The target was a DUF433 domain-containing protein from a Chloroflexota bacterium.

Target sequence: MESPTAHPHIYTSPEMHNGRPTIRGTGIQVQTIVGCVRVGYSIEEILEGYPLTRAQVYDALSYYYDHKEEVDKYIQANEEALWRAEHRVST

Starting minibinder sequence: GSRRGREVARRLRRALEEARREPSRENFRELLEALREAIRHAREVGDEAYREVMRLLEEIAAEFYGWEFDFLVSRLRRLLEREAAAR

The predicted pose of the binder on its target:
Amino acid sequence: MESPTAHPHIYTSPEMHNGRPTIRGTGIQVQTIVGCVRVGYSIEEILEGYPLTRAQVYDALSYYYDHKEEVDKYIQANEEALWRAEHRVST
Amino acid sequence: GSRRGREVARRLRRALEEARREPSRENFRELLEALREAIRHAREVGDEAYREVMRLLEEIAAEFYGWEFDFLVSRLRRLLEREAAAR
Repeated sequence: MESPTAHPHIYTSPEMHNGRPTIRGTGIQVQTIVGCVRVGYSIEEILEGYPLTRAQVYDALSYYYDHKEEVDKYIQANEEALWRAEHRVST
Repeated sequence: GSRRGREVARRLRRALEEARREPSRENFRELLEALREAIRHAREVGDEAYREVMRLLEEIAAEFYGWEFDFLVSRLRRLLEREAAAR
């Protein structure tokens, strides 16, 4: 089941990424875009890495600032997973 | 030329093998840096190294999770595909 958001390019669904906000039609999560910006990647670099429009990228950032606490929790969880190197093999 | 491309592929392979063998923050940082270096020299990856690098990217995507691995793998793949199409 899918729940639309106030941001036309972003949606959430309990069935997708455990409800993590995602860019519609792409599988790319809002937190990924936020992570790129935090590290210092430019918008042009993000567009080089993903087949997205500027509108999709800016909508993801807009969603982030409307939902900052929620998305920050997801970012923190991913940093922990990277450290652990878990998911080394899909089983 | 293609010597730089082969060096990039070897660094990427070595970093991947080390991160598999010992998953640690330091080895993950090295794998990320190998990806960044490959991106920096993507135009110098010749046809011979191209297949090896693409295979390594598939392996990394299957085994390492996190936003930066996902981003750098996607970025390098797209750059290499663009370079291959342009020849």

All structures here were computed rather than measured, so every effect on binding is a prediction.

L79V, in the binder's fourth helix, gave a higher predicted affinity than the starting design. Leucine and valine both rested against target E48, so the contacts did not explain the gain, although the shorter side chain evidently still reached its partner. This design became the template, the base for further mutations.

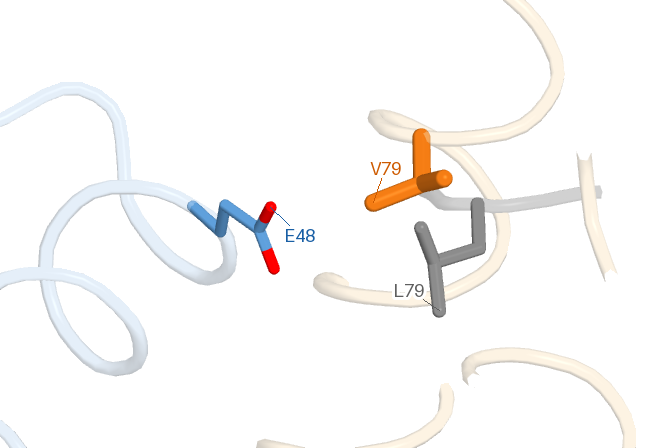
L79V beside target E48, with the old side chain in gray, the new one in orange and the target residue in blue. Only one of the repeated predictions is pictured each time, with dashes for its possible hydrogen bonds; only those that persist from model to model count as bonds in the text.

R36L, in helix 2, came out far behind the template in the prediction. The arginine had formed a hydrogen bond with target Y41, and with leucine the binder could not be placed reliably. A leucine side chain is shorter and cannot hydrogen-bond, which suggested that polar reach toward Y41 mattered. R36 stayed.

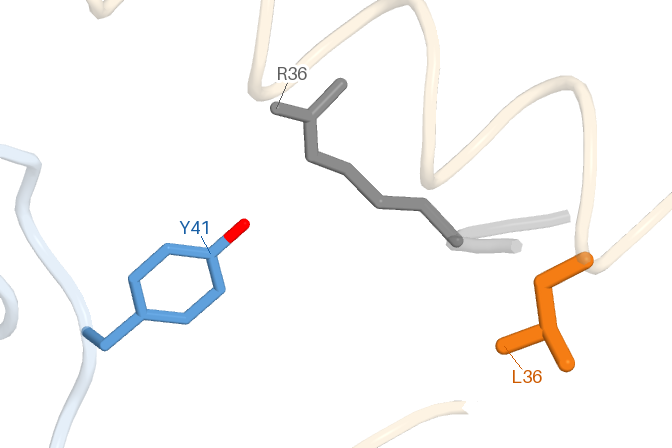
R36L, shown with target Y41.

With S74A in helix 4, predicted affinity was much lower. The serine had hydrogen-bonded to the backbone of target G49, a loop residue that alanine only grazed. The two side chains differ by just a hydroxyl, making that bond the likely reason to keep serine, as the template did.

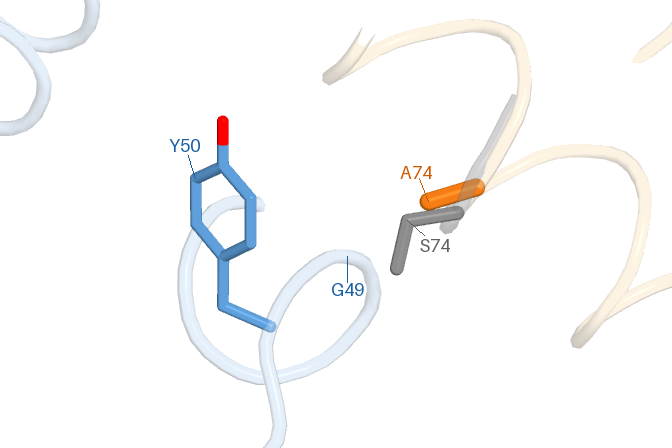
S74A next to target G49 and Y50.

F71Y added a hydroxyl to a ring on helix 4, and the design fell far behind in the prediction. Phenylalanine had nestled among target C36, Y41, E45, I46, G49 and Y50. Tyrosine gained a hydrogen bond to the E45 backbone but lost I46. Elsewhere, binder L72 lost contact with target Y41, while binder R78 picked up target Y50. Accommodating the hydroxyl probably cost more in nonpolar packing than the new bond returned, and F71 was retained.

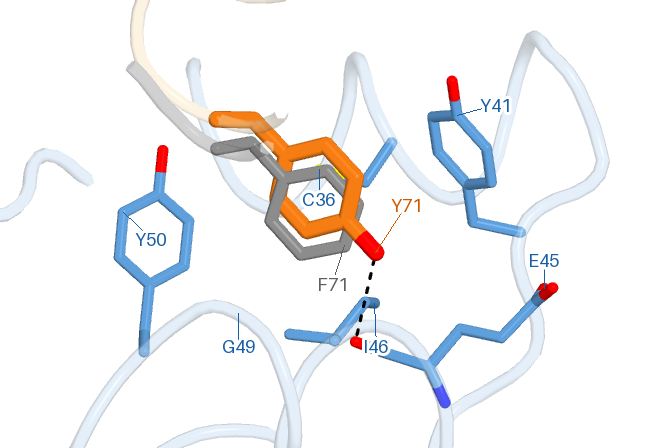
F71Y among target C36, Y41, E45, I46, G49 and Y50.

The double mutation R25I+R82F lowered predicted affinity sharply and was dropped. On helix 2, R25 had only brushed target W83, whereas R82 on helix 4 had formed a salt bridge with target E48. The new design had no dependable binding position. The broken salt bridge was the more obvious suspect, but neither mutation was tested alone.

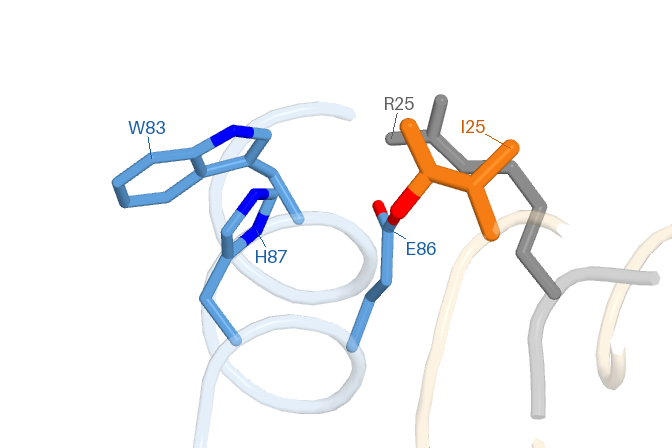
R25I near target W83, E86 and H87.

R55E, in helix 3, also finished far behind the template in the prediction. R55 had made no consistent contact with the target, yet the glutamate design had no settled placement, so direct contacts offered no explanation. One possibility was that reversing a positive charge made the binder less suited to a site containing target E45 and E48.

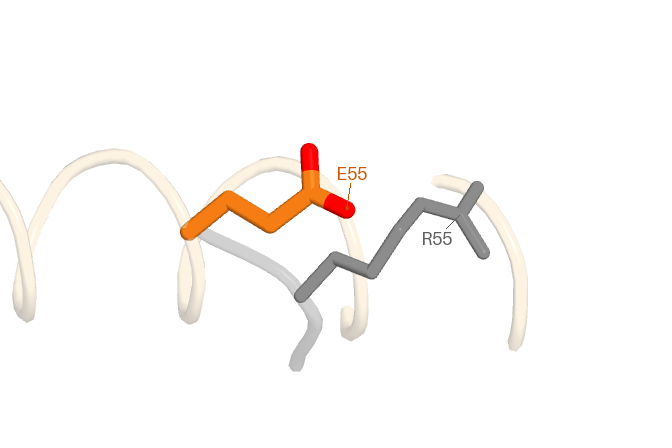
R55E, with no target residue near enough to be drawn.

Predicted affinity was far lower for R78E, a charge reversal in helix 4. Arginine had donated a hydrogen bond to the backbone of target E48 and lain along G49 and P51. With glutamate, the modelled complex became uncertain. A carboxylate cannot donate to a backbone carbonyl, and it may also have been repelled by the target's nearby acids.

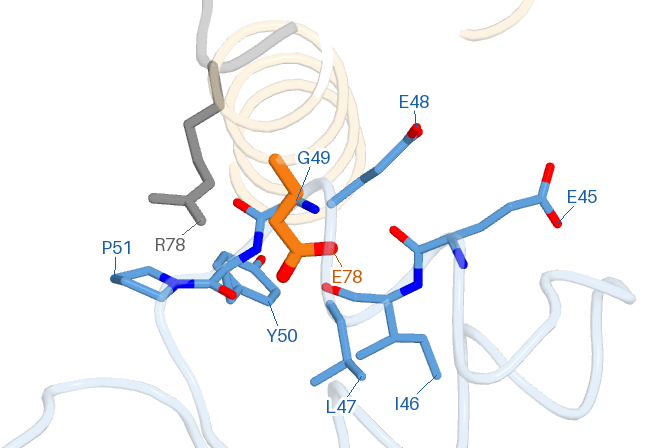
R78E laid onto the template's pose, beside the target stretch from E45 to P51.

R75L, on the same helix, put the design far behind in the prediction. R75 had pressed against target E45, E48 and G49 while forming salt bridges with both glutamates. Leucine touched the same residues but could not pair with their charges. The binder also shifted, and its R78 lost contact with target P51. Packing alone seemed insufficient at position 75, and the arginine stayed.

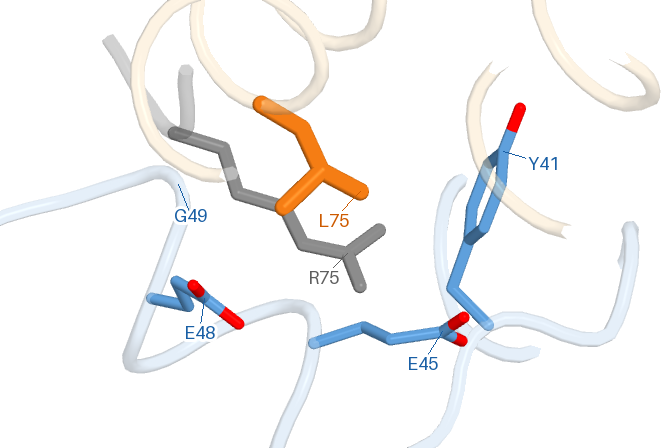
R75L with target Y41, E45, E48 and G49.

E68V, also in helix 4, had a much lower predicted affinity than the template. The glutamate had hydrogen-bonded to target Y41, and the valine design yielded no trustworthy arrangement on the target. Removing a negative charge was therefore no automatic benefit near this acidic site, probably because this carboxylate had a specific partner that valine could not engage.

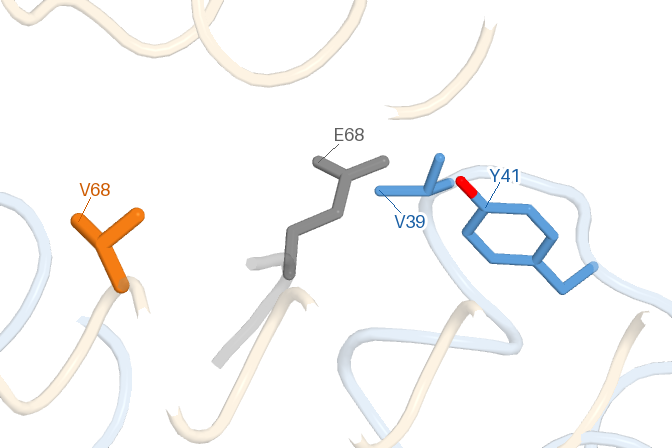
E68V superimposed on the template's pose, with target V39 and Y41.

P23Y+L32R, which changed a binder loop and helix 2, came out ahead in the prediction. Proline had been in marginal contact with target V89, L32 had lacked a regular partner, and neither new side chain held a steady contact in this model. The gains appeared elsewhere, as binder F28 settled against target E86 and binder W67 against target Y41. The effect may have been an indirect adjustment of the fit, and this design could not separate the two mutations. Both joined V79 in the template.

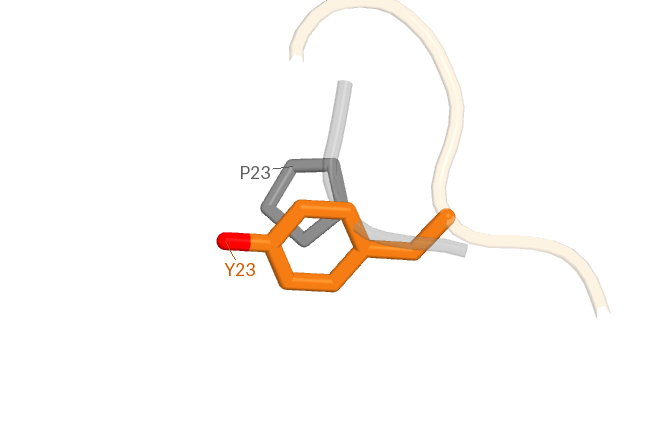
P23Y in the binder loop, with no target residue close enough to show.

F28N, in helix 2, raised predicted affinity. Phenylalanine had leaned on target E86, a helical residue, and asparagine formed a hydrogen bond with it instead. An amide that can donate a hydrogen bond plausibly suited the glutamate better than a nonpolar ring did. N28 was carried forward.

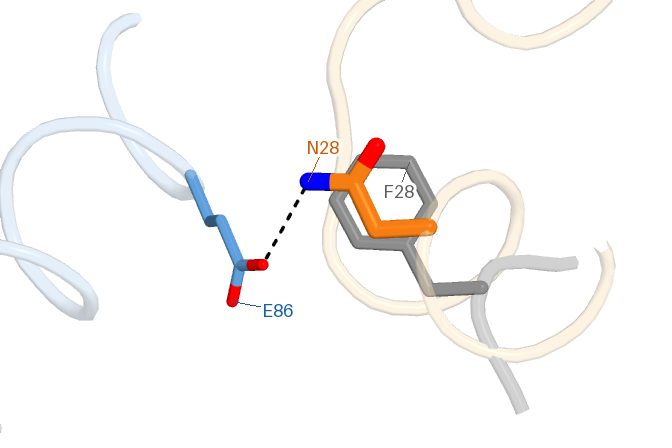
F28N facing target E86.

R78L trailed the updated template by a wide margin in the prediction. In that template, the helix 4 arginine hydrogen-bonded to the backbones of target L47 and E48 and stretched across G49, Y50 and P51. Leucine left the binder without a well-defined position. Since a neutral replacement had fared poorly just as glutamate had, charge repulsion could not be the whole explanation. Both substitutes lacked arginine's length, positive charge and hydrogen-bond donors.

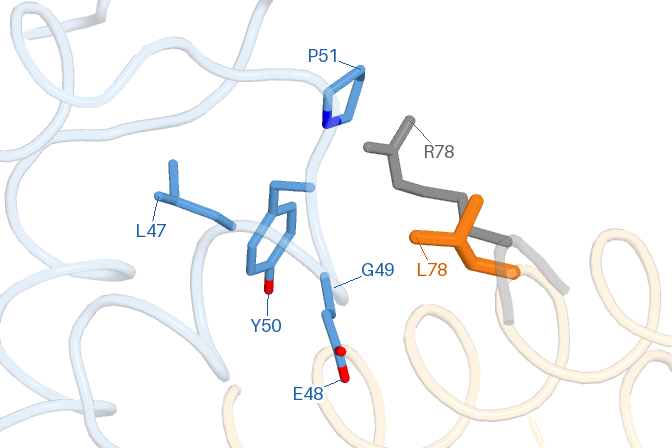
R78L alongside target L47, E48, G49, Y50 and P51.

For S24R, in the loop before helix 2, predicted affinity was lower. Serine and arginine each made only glancing contact with target E86, so the added charge produced no salt bridge. Meanwhile the neighbouring binder Y23, which in the template had come to rest on target A85 and E86, lost both contacts. The larger residue may have disturbed the loop, and S24 was kept.

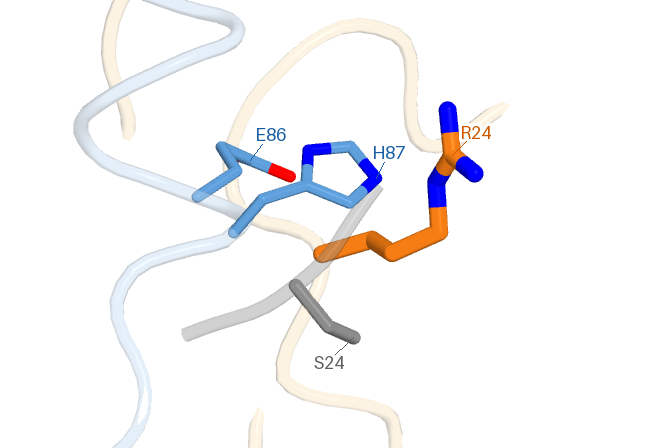
S24R near target E86 and H87.

R75Q came out far behind in the prediction. Glutamine preserved the contact from helix 4 to target G49 but gave up both the packing and the salt bridges with E45 and E48. Neither this polar side chain nor the nonpolar leucine had substituted for arginine, which pointed to a need for a long, positively charged residue beside the two glutamates.

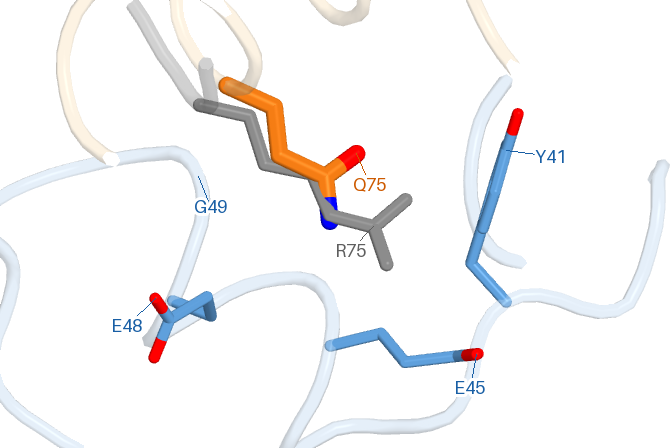
R75Q shown against target Y41, E45, E48 and G49.

W67F+F71W exchanged two aromatic residues on helix 4 and gave a far lower predicted affinity. W67 had covered T32, G35, C36 and V39 on a target helix, while F71 had filled the adjacent site lined by target C36, Y41, I46 and Y50. No convincing complex emerged after the swap. The smaller ring may have covered too little at 67, or the larger one may have crowded 71, but their effects could not be told apart.

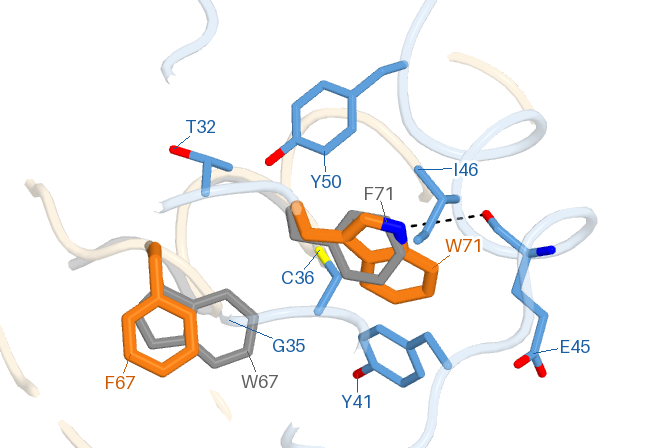
W67F+F71W with target T32, G35, C36, Y41, E45, I46 and Y50.

The prediction placed L72F, another helix 4 mutation, far behind the template. Leucine had sat against target Y41, and with phenylalanine the binder's placement became unreliable. Binder R36, E68 and F71 also converged on that tyrosine, so there may have been too little room for a larger, rigid ring.

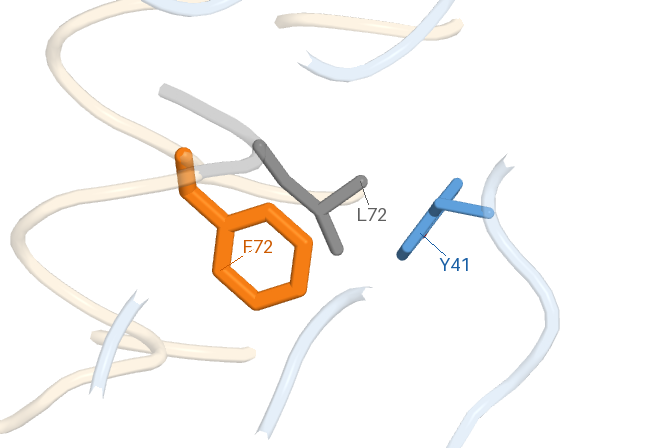
L72F beside target Y41.

R32L restored the starting residue in helix 2, and predicted affinity was lower. Arginine had only skimmed target E86, and leucine had no lasting contact. However, binder Y23 lost its contact with target A85, and binder N28 lost its hydrogen bond to E86. This reversal isolated a contribution from R32 in a design containing Y23 and N28, probably through support of their contacts. R32 remained in the template.

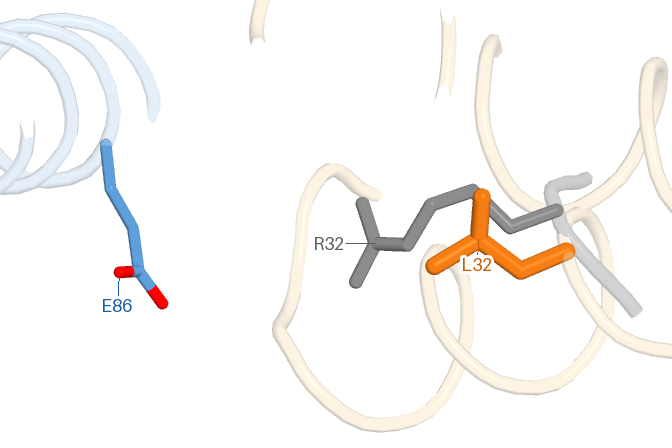
R32L, shown with target E86.

F71I+R75W fell far behind in the prediction. The pair removed both the ring seated between target C36, I46 and Y50 and the salt bridges to target E45 and E48, and no clear binding mode remained. Isoleucine lacks a broad, flat face, and tryptophan lacks a charge. The result agreed with the earlier single mutations at these helix 4 positions, without showing which loss counted more.

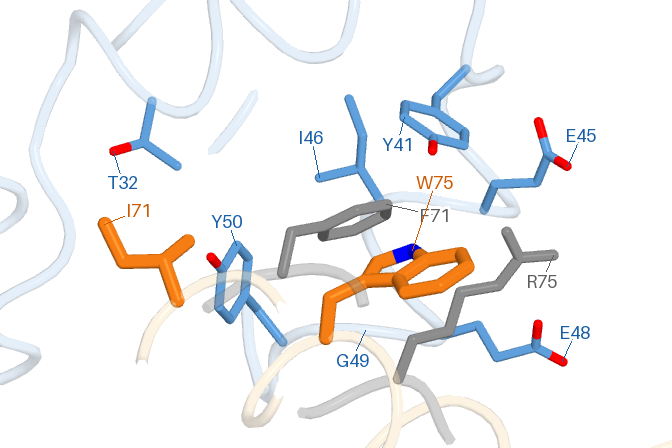
F71I+R75W laid onto the template's pose, with target T32, Y41, E45, I46, E48, G49 and Y50.

With E68F+R78N, both in helix 4, predicted affinity was much lower, and the template was unchanged. E68 had both touched and hydrogen-bonded to target Y41, while R78 had bonded to the backbones of target L47 and E48. The new design could not be positioned with any certainty. Phenylalanine lacks the carboxylate, and asparagine was probably too short to stand in for arginine, so either mutation could have been responsible.

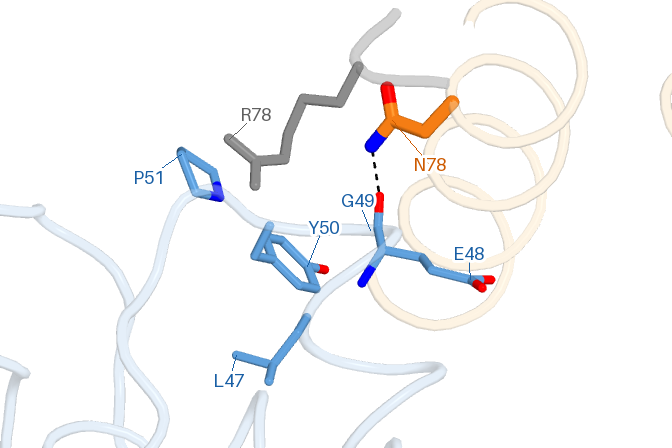
R78N next to target L47, E48, G49, Y50 and P51.

The best design overall carried P23Y+F28N+L32R+L79V. It came out far ahead of the starting design in the prediction, and its interface was modelled with confidence.

Final sequence: GSRRGREVARRLRRALEEARREYSRENNRELREALREAIRHAREVGDEAYREVMRLLEEIAAEFYGWEFDFLVSRLRRVLEREAAAR

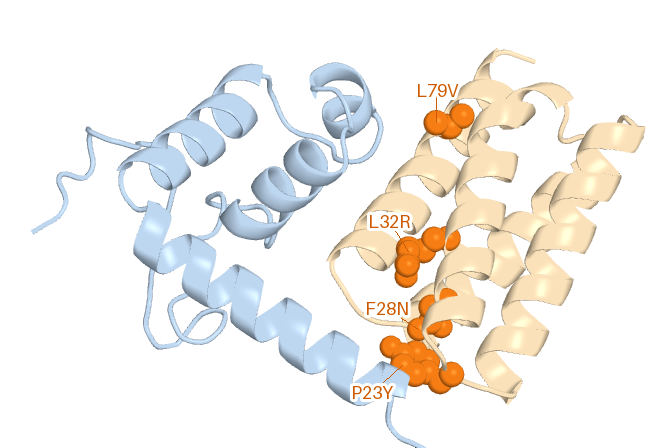
The whole final complex, with the target in pale blue, the binder in pale orange and the side chains that differ from the start as orange spheres.

Against this target, the predictions favored an interface carried mainly by binder helix 4. Its nonpolar centre consisted of W67 over target T32, G35, C36 and V39, F71 among target C36, Y41, I46 and Y50, and L72 against Y41. Around that centre they favored specific polar partners: binder R36 and E68 for target Y41, the small hydroxyl of S74 for the target G49 backbone, and the long donor side chain of R78 for the target L47 and E48 backbones. Binder R75 paired with target E45 and E48, and binder R82 added a salt bridge to E48, though its separate value was untested. Valine was preferred to leucine at binder position 79.

At a second patch, around target A85 and E86, the predictions favored a hydrogen-bonding asparagine at binder position 28 and a supporting arginine at 32, with Y23 lying against the target helix. The changes they argued against were adding bulk or a hydroxyl to the closely fitted centre, replacing the surrounding hydrogen-bonding residues with nonpolar ones, removing the arginines that faced the target's glutamates, putting arginine at loop position 24, and reversing the charge of binder R55 even though it had no steady contact with the target.